Engineer: A phenylalanine near the end of a helix marks this site on an XRE family transcriptional regulator from Burkholderiales. The target sequence is: MAKRASYRDHHRMQRVSGKRDDAGHLAAIGATVRARRLEFGVSQEALALLTGIDRSHMGRIERGQRNLTILNLIRIADALNISPSKLLKSSGL

The starting antibody Fv is: VH: EVQLVESGGGLVQPGGSLRLSCAASGFTFDLDDMNWVRQAPGKGLEWVSWINNEGDKTYYADSVKGRFTISRDNAKNSLSLQMNSLRDEDTAVYYCAREMTVAGIRSLNVWGQGTTVTVSS VL: DIQMTQSPSSVSASVGDRVTITCRASQGISKNLAWYQQKPGKAPKFLIYAAALLKSGVPSRFSGSGSGTDFTLTISSLQPEDFATYYCLQGYELPYTFGGGTKVEIK

Modelled complex:
């Protein structure tokens, strides 16, 4: 299914529908985010609050069920005091 | 499980030296700044020293500056506090503590159980 | 250096009571305040960060509030296991500084 340009949010967030995560990249990124958050003892709700990401979206990101934008990745990395490049490297990317 | 284990405490005479160690496990040690905090018998908590994640920047409480040296070995996941010219008022339980930085807000989220330093004639 | 003035120094309370502890910073620290619980012979236990956010696993009877200079820790219904000394910590700037502590005693 082709992505349409009418998807809008503050950061031109892309919602992927009908696409597969063939290499498990979203799942790996989500697991890395979850592990770092749990390491700090920060709840999913608290991380959502601190990043400005919707709470339901945060849960889906951690489970690999949402194709997060690069800007949201940066917000999450900043909130968890890890560079986006280290976060991706820890995720096998 | 994130854990910090201090060691190296003991009885020492005034003017003596002692080196404390802190073994870290269960997290990526080189991502986080580290701290020493102490507590004299019956007293409150006193922050002692800080070192950044890379180990190239340090900061000390005025009460210990020039006498104590904080260092870290990121290859060995260890934090150290070299204490020289010890005084009676340095008698305390010494805790190592991991700094948590979340959205730029810093706190000490993981503490060891402490090691006791007694400075007595 | 930022001075943290914690009050009261001690409080006697009964199980079920609401207990309020305050910390005042000598200058604005935004939300850079943490709360700790310490029982005798034990290391401090991390309770609250960013003034109001509970660490995972901390009971919901604990709450924190404040921003700037005035901060409050509240225990809404004191339990026997809450007998302890409580400390605030500012992490706004080095040197980090603790409040003087508040000993909560069960009547």
């Amino acid at each position: 299914m082709a992505k349409r340009a009418s998807y809008r949010d503050h950061h031109r967030m892309q919602r992927v529908s009908g696409k597969r995560d063939d290499a498990g990249h979203l799942a790996a990124i989500g697991a890395t985010v979850r592990a770092r958050r749990l390491e700090f003892g920060v709840s999913q709700e608290a991380l959502a609050l601190l990043t400005g990401i919707d709470r339901s979206h945060m849960g889906r990101i951690e489970r690999g069920q949402r194709n997060l934008t690069i800007l949201n990745l940066i917000r999450i990395a900043d909130a968890l005091n890890i560079s986006p490049s280290k976060l991706l490297k820890s995720s096998g990317l | 499980e994130v854990q910090l284990v201090e060691s190296g405490g003991g009885l020492v005479q005034p003017g003596g030296s002692l080196r404390l160690s802190c073994a870290a496990s269960g997290f990526t040690f080189d991502l986080d700044d580290m701290n020493w905090v102490r507590q004299a018998p019956g007293k409150g908590l006193e922050w002692v020293s800080w070192i950044n994640n890379e180990g190239d920047k340090t900061y000390y409480a005025d009460s210990v500056k020039g006498r104590f040296t904080i260092s870290r070995d990121n290859a060995k996941n260890s934090l150290s506090l070299q204490m020289n010219s010890l005084r009676d008022e340095d008698t305390a339980v010494y805790y190592c503590a991991r700094e948590m930085t979340v959205a730029g807000i810093r706190s000490l989220n993981v503490w060891g159980q402490g090691t006791t330093v007694t400075v007595s004639s | 250096d930022i001075q943290m003035t914690q009050s009261p120094s001690s409080v006697s309370a009964s199980v079920g009571d609401r207990v309020t502890i305050t910390c005042r910073a000598s200058q604005g620290i935004s939300k850079n305040l943490a709360w700790y619980q310490q029982k005798p012979g034990k290391a401090p236990k991390f309770l609250i960060y960013a003034a109001a956010l509970l660490k995972s696993g901390v009971p919901s009877r604990f709450s924190g509030s404040g921003s700037g200079t005035d901060f409050t820790l509240t225990i809404s219904s004191l339990q026997p296991e809450d007998f302890a000394t409580y400390y605030c910590l500012q992490g706004y700037e080095l040197p980090y500084t603790f409040g003087g502590g508040t000993k909560v005693e069960i009547k």

How do they meet?

Analyst: Every structure and verdict here comes from computation, with no measured affinity behind it. Numbering runs sequentially along each chain. That phenylalanine, target F40, lies against VH R98, M100 and V102 of CDR-H3. In CDR-H1, VH F27 rests on target E39, while VH L31 and D32 meet target R36. VL Y49, L53 and S56 touch target V42, L50 and G41, respectively.

Engineer: Does binding get worse or better with VH G104R + VL K55Q?

Analyst: Better, the prediction says. VH G104 in CDR-H3 has no steady contact, whereas arginine forms a salt bridge with target D78. In CDR-L2, VL K55 only grazes target G41, while glutamine settles against it and hydrogen-bonds to the target F40 backbone. VL S56 loses one hydrogen bond to target G41. The two substitutions share the credit, and this mutant becomes the current lead.

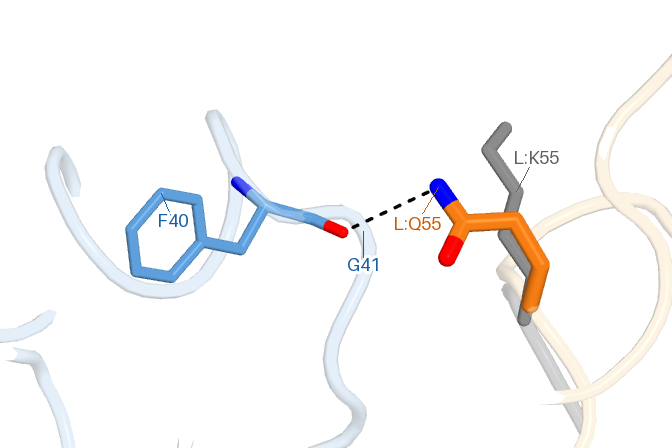
VL K55Q beside target F40 and G41, with the old side chain gray, the new one orange and target residues blue. The close-ups each come from a single predicted structure, whose polar contacts are dashed; the text follows the consensus of the predictions, so the two can differ.

Engineer: So if I introduce VH D32Y + VH A103E, does binding go down?

Analyst: Yes, predicted binding drops sharply. In the current lead, VH D32 pairs with target R36, and VH A103 touches target L50 and shares a backbone hydrogen bond with target A79. The mutant cannot be placed reliably, so I can only infer that losing a salt bridge, or bringing an acid near target D78, is costly.

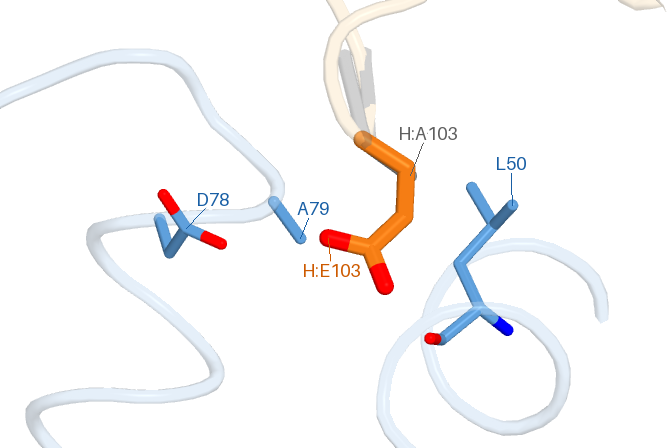
VH A103E with target L50, D78 and A79.

Engineer: Does VH A103M retain less affinity than the current lead?

Analyst: Yes, it is predicted to retain less. Methionine keeps alanine's contact with target L50 and its backbone bond to target A79, and adds packing against the latter. Those contacts do not explain the loss, though room may be limited where the backbones meet. Alanine stays.

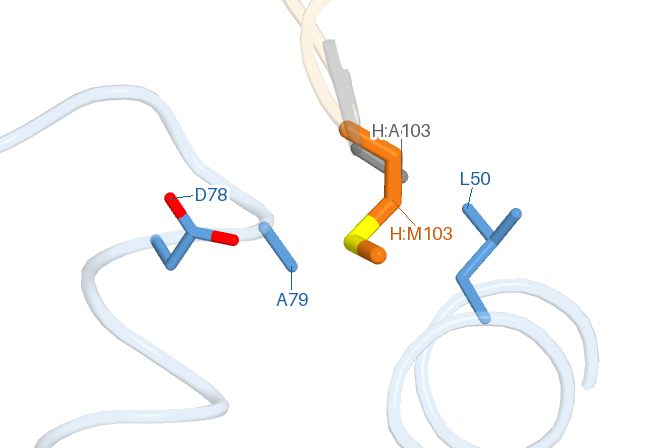
VH A103M with target L50, D78 and A79.

Engineer: What's VH D30W + VL Y49T likely to do to binding?

Analyst: It is expected to diminish it greatly. In the current lead, VH D30 of CDR-H1 forms a salt bridge with target K86, which tryptophan can only lean on. In the VL framework, shortening Y49 gives up target V42, and VL L53, Q55 and S56 each lose a contact too. VH E54 picks up target K86, but VH R98 moves near the like charge of target R36. Either substitution could be responsible.

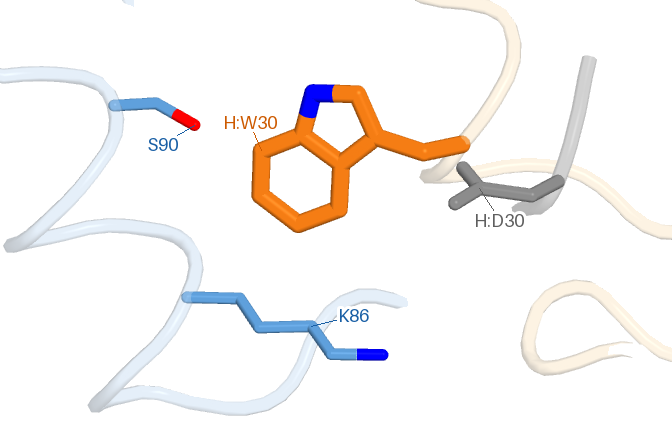
VH D30W with target K86 and S90.

Engineer: Is binding worse or better with VH M100L + VH V102F?

Analyst: Much worse, as modelled. Leucine still meets target F40. Phenylalanine at VH 102 loses valine's contact with that ring and spreads over target V42, A46, L47, L50, A79 and L80. VL Q55 slips off target G41, and VH R98 again nears target R36. The bulkier side chain may unsettle its neighbours, although the pair leaves the cause open.

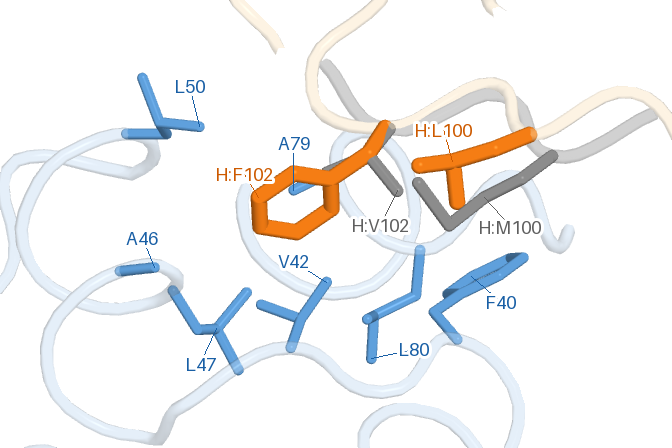
VH M100L + VH V102F amid target F40, V42, L47, L50 and L80.

Engineer: If I introduce VH R98K, does binding go down?

Analyst: No, predicted binding goes up. Arginine, at the base of CDR-H3, makes a salt bridge and a backbone-directed hydrogen bond with target E39 and lies against target F40. Lysine merely brushes both, so the contacts do not explain the gain. This mutant becomes the current lead.

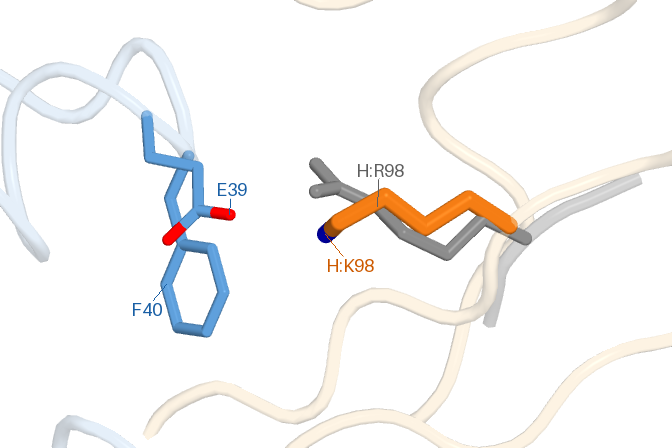
VH R98K with target E39 and F40.

Engineer: Does VH V102I retain less affinity than the current lead?

Analyst: No, it is computed to hold more. Valine here touches only target F40, while isoleucine reaches target V42 and L50 as well. One extra carbon plausibly fills this hydrophobic patch better without abandoning the ring. The substitution is carried forward.

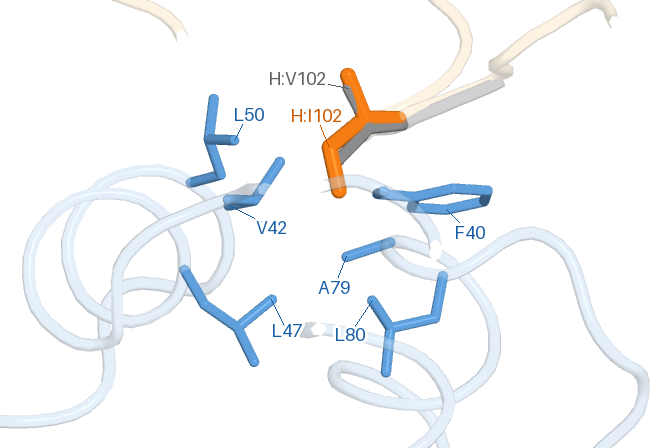
VH V102I amid target F40, V42, L47, L50, A79 and L80.

Engineer: What's VH T101W likely to do to binding?

Analyst: Diminish it severely, by the prediction. Both side chains at this CDR-H3 position lie against target N81, and the mutant even gains hydrogen bonds from VH N109 and VL S56 to the target backbone. The contacts offer no explanation, though tryptophan may be too bulky for the loop. The current lead stands.

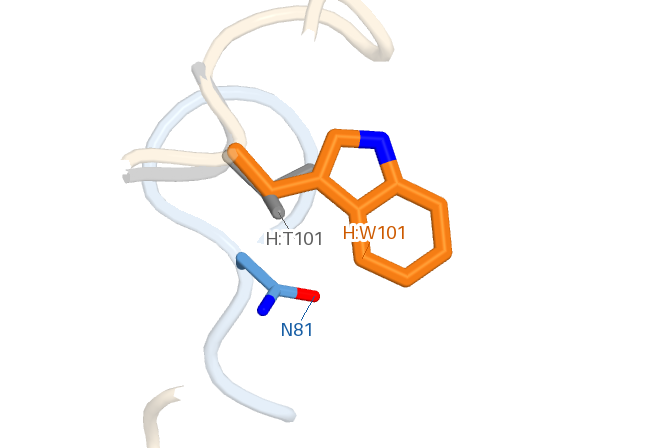
VH T101W with target N81.

Engineer: Does binding get worse or better with VH D30S + VH N109T?

Analyst: Far worse, in the model. Serine gives up the salt bridge to target K86, and threonine in CDR-H3 loses asparagine's faint touch on target E39 and F40. VH A103 gains packing with target A79, but VH F27 leaves target E39 and VH L31 leaves target R36 and I82. That suggests CDR-H1 loosens, and neither substitution is kept.

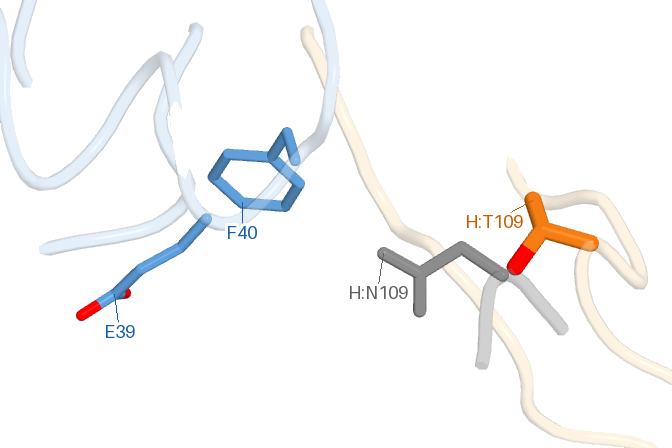
VH N109T with target E39 and F40.

Engineer: So if I introduce VH M100F + VL S56T, does binding go down?

Analyst: Yes, a steep drop is predicted. Phenylalanine adds target V42 to methionine's contact with target F40. Threonine hydrogen-bonds to target G41 but lacks serine's close fit and backbone-to-backbone bond there. The Fv shifts, breaking the salt bridge from VH D32 to target R36 and costing VH F27 and L31 a contact each. A local gain seems to be paid for across the interface.

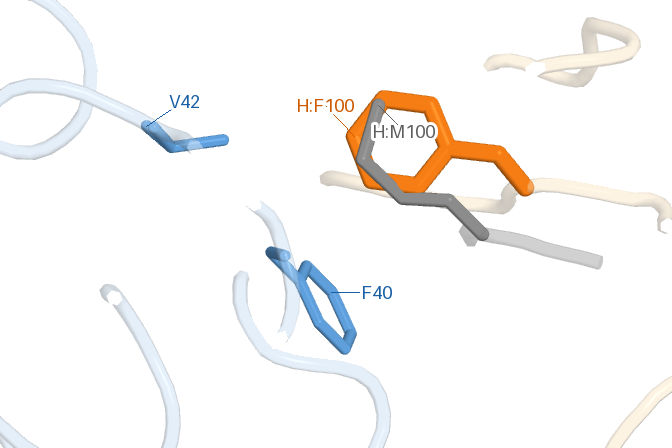
VH M100F with target F40 and V42.

Engineer: Does VH F27S + VL Y49D + VL L53I retain less affinity than the current lead?

Analyst: Yes, its expected affinity is far lower. The original residues cover target E39, V42 and L50, respectively. No trustworthy arrangement emerges for the mutant, so its contacts are unknown. Removing two aromatic rings and putting an acid by a hydrophobic patch are plausible causes.

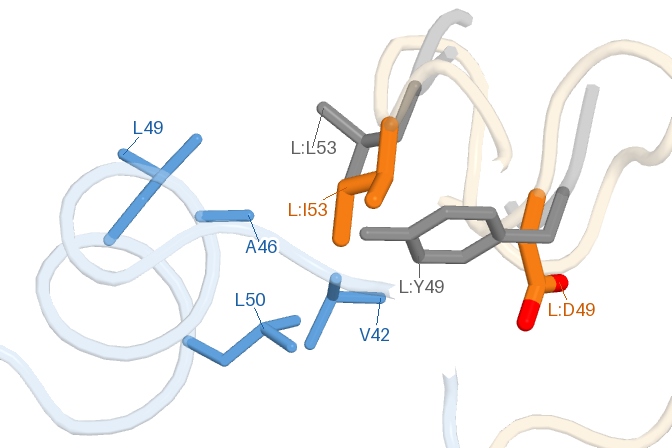
VL Y49D + VL L53I with target V42, A46, L49 and L50.

Engineer: What's VH K98R + VL Q55K likely to do to binding?

Analyst: Diminish it, according to the model. Both restore starting residues. Arginine regains its contacts with target E39 and F40 but sits near positively charged target R36. Lysine loses glutamine's hydrogen bond to the target F40 backbone and hardly reaches target G41. Repulsion, the missing bond or both may matter, and the current lead is unchanged.

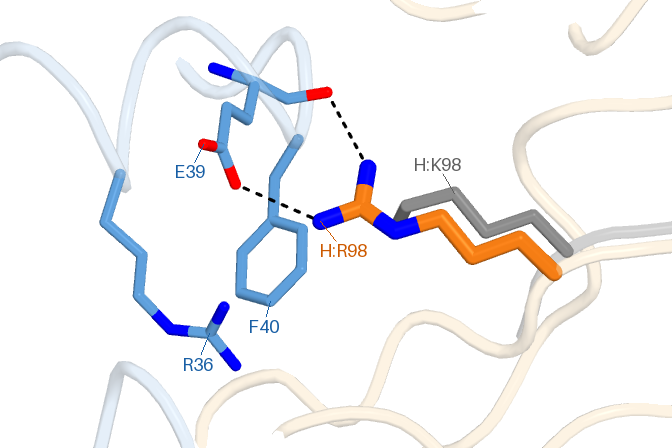
VH K98R with target R36, E39 and F40.

Engineer: Is binding worse or better with VH G26K + VH F27R + VH L31Q?

Analyst: Much worse, by computation. VH G26 skims target E39 and VH F27 rests on it, yet neither new positive charge engages that acid. Glutamine trades leucine's packing against target R36 and I82 for a hydrogen bond to the arginine, which loses its salt bridge with VH D32. This stretch of CDR-H1 appears to need nonpolar surface despite its charged partners.

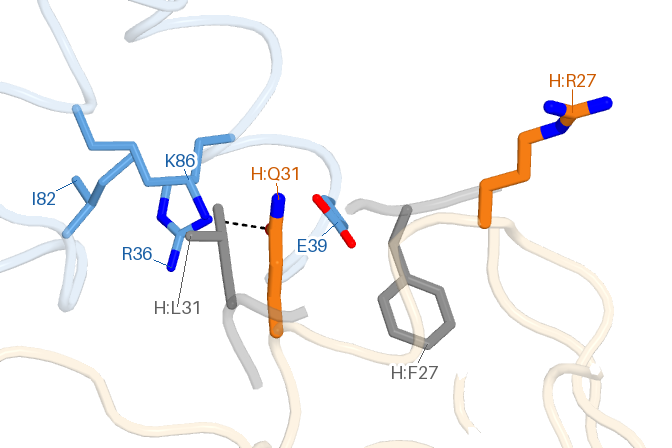
VH F27R + VH L31Q with target R36, E39, I82 and K86.

Engineer: If I introduce VH R104G + VL A52S, does binding go down?

Analyst: No, predicted binding holds about steady. Glycine removes the salt bridge to target D78, and VL position 52 in CDR-L2 makes no lasting contact either way. The bridge may contribute little, unless serine compensates indirectly. The current lead keeps its arginine.

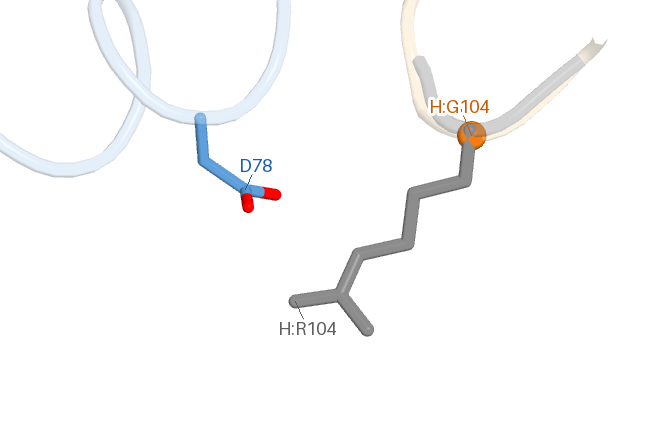
VH R104G with target D78.

Engineer: Does VH T101I retain less affinity than the current lead?

Analyst: No, it is modelled to retain about the same. Isoleucine sits against target N81 just as threonine does, which suggests the hydroxyl is dispensable. The current lead stays as it is.

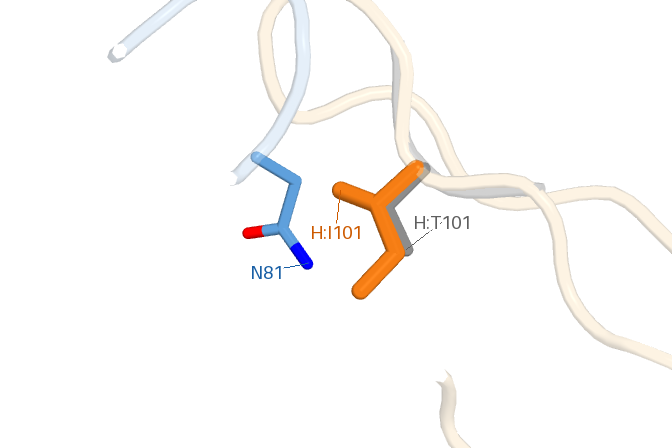
VH T101I with target N81.

Engineer: What's VL S56Q likely to do to binding?

Analyst: Little or nothing is expected. Glutamine preserves both the fit against target G41 and the bond between their backbones, an interaction that needs no particular side-chain group. Serine remains.

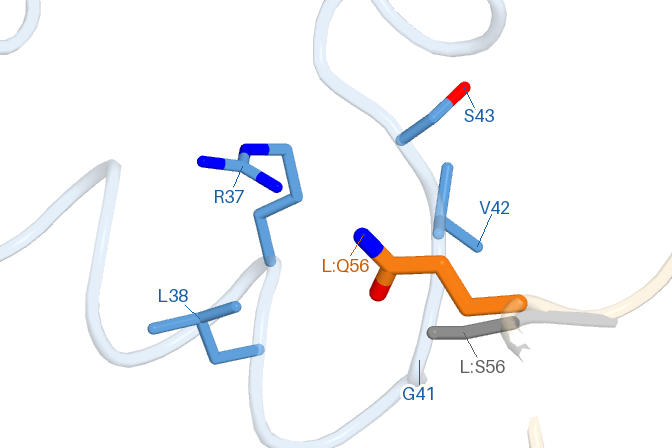
VL S56Q with target R37, L38, G41, V42 and S43.

Engineer: Does binding get worse or better with VH N109F?

Analyst: Far worse, the model indicates. Asparagine scarcely reaches target E39 and F40, whereas phenylalanine presses against both. The added contact does not account for the loss, though a ring could crowd the base of CDR-H3. Asparagine is kept.

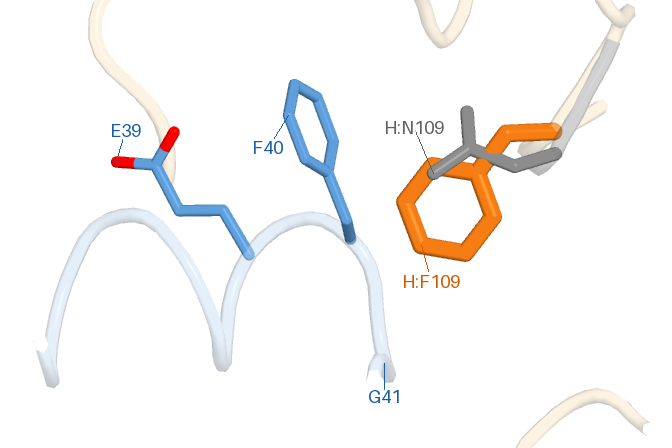
VH N109F with target E39, F40 and G41.

Engineer: So if I introduce VH T28D + VH T101I + VH L108I, does binding go down?

Analyst: No, it is predicted to go up. In CDR-H1, aspartate loses the hydrogen bond from threonine's backbone to target E39 and just reaches target K86. VH I101 stays against target N81, and VH position 108 in CDR-H3 has no stable contact before or after. Meanwhile, VH K98 gains a salt bridge with target E39. Since VH T101I alone changes little, the benefit probably involves the other substitutions or the combination. All three are kept.

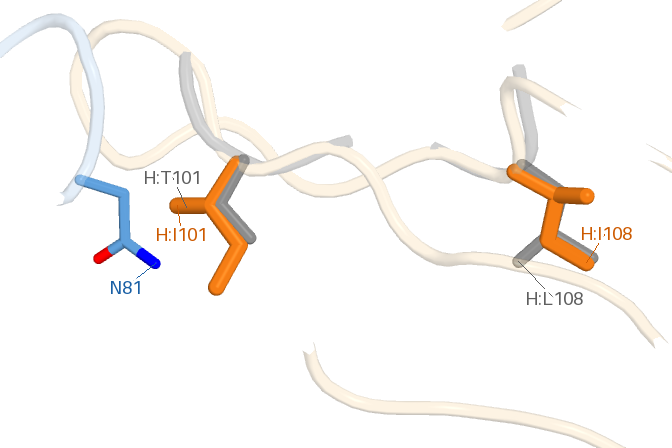
VH T101I + VH L108I with target N81.

Engineer: Which design comes out best overall?

Analyst: That mutant, which has a confidently modelled interface and is predicted to bind far better than the start. It carries VH T28D + VH R98K + VH T101I + VH V102I + VH G104R + VH L108I + VL K55Q, giving: VH: EVQLVESGGGLVQPGGSLRLSCAASGFDFDLDDMNWVRQAPGKGLEWVSWINNEGDKTYYADSVKGRFTISRDNAKNSLSLQMNSLRDEDTAVYYCAKEMIIARIRSINVWGQGTTVTVSS VL: DIQMTQSPSSVSASVGDRVTITCRASQGISKNLAWYQQKPGKAPKFLIYAAALLQSGVPSRFSGSGSGTDFTLTISSLQPEDFATYYCLQGYELPYTFGGGTKVEIK

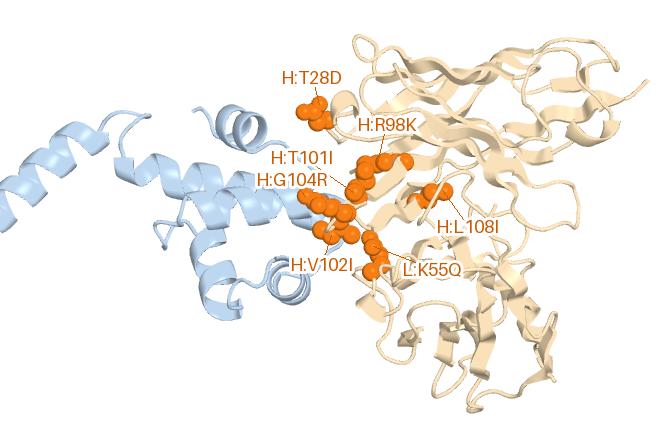
The whole final complex, with the target pale blue, the binder pale orange and side chains that differ from the start as orange spheres.

Engineer: What does this target want from a binder?

Analyst: The predictions favor moderately sized hydrophobic side chains in CDR-H3 over target F40, V42 and L50: methionine at VH 100, isoleucine at VH 102 and a small alanine at VH 103, flanked by VL Y49 and L53. They prefer lysine to arginine at VH 98, beside target E39. In CDR-H1, they favor keeping nonpolar VH F27 and L31, with acids at VH 30 and 32 toward target K86 and R36. VL Q55 and S56 hold the target backbone at F40 and G41. Many of these preferences rest on combined substitutions, so they are less certain individually.

There is some latitude for threonine or isoleucine at VH 101, serine or glutamine at VL 56, and apparently arginine or glycine at VH 104. The predictions argue against stripping the existing aromatic contacts, enlarging VH A103 or adding rings to CDR-H3. Every mutant with a new aromatic at VH 100, 101, 102 or 109 fares far worse, even when that side chain touches more of the target.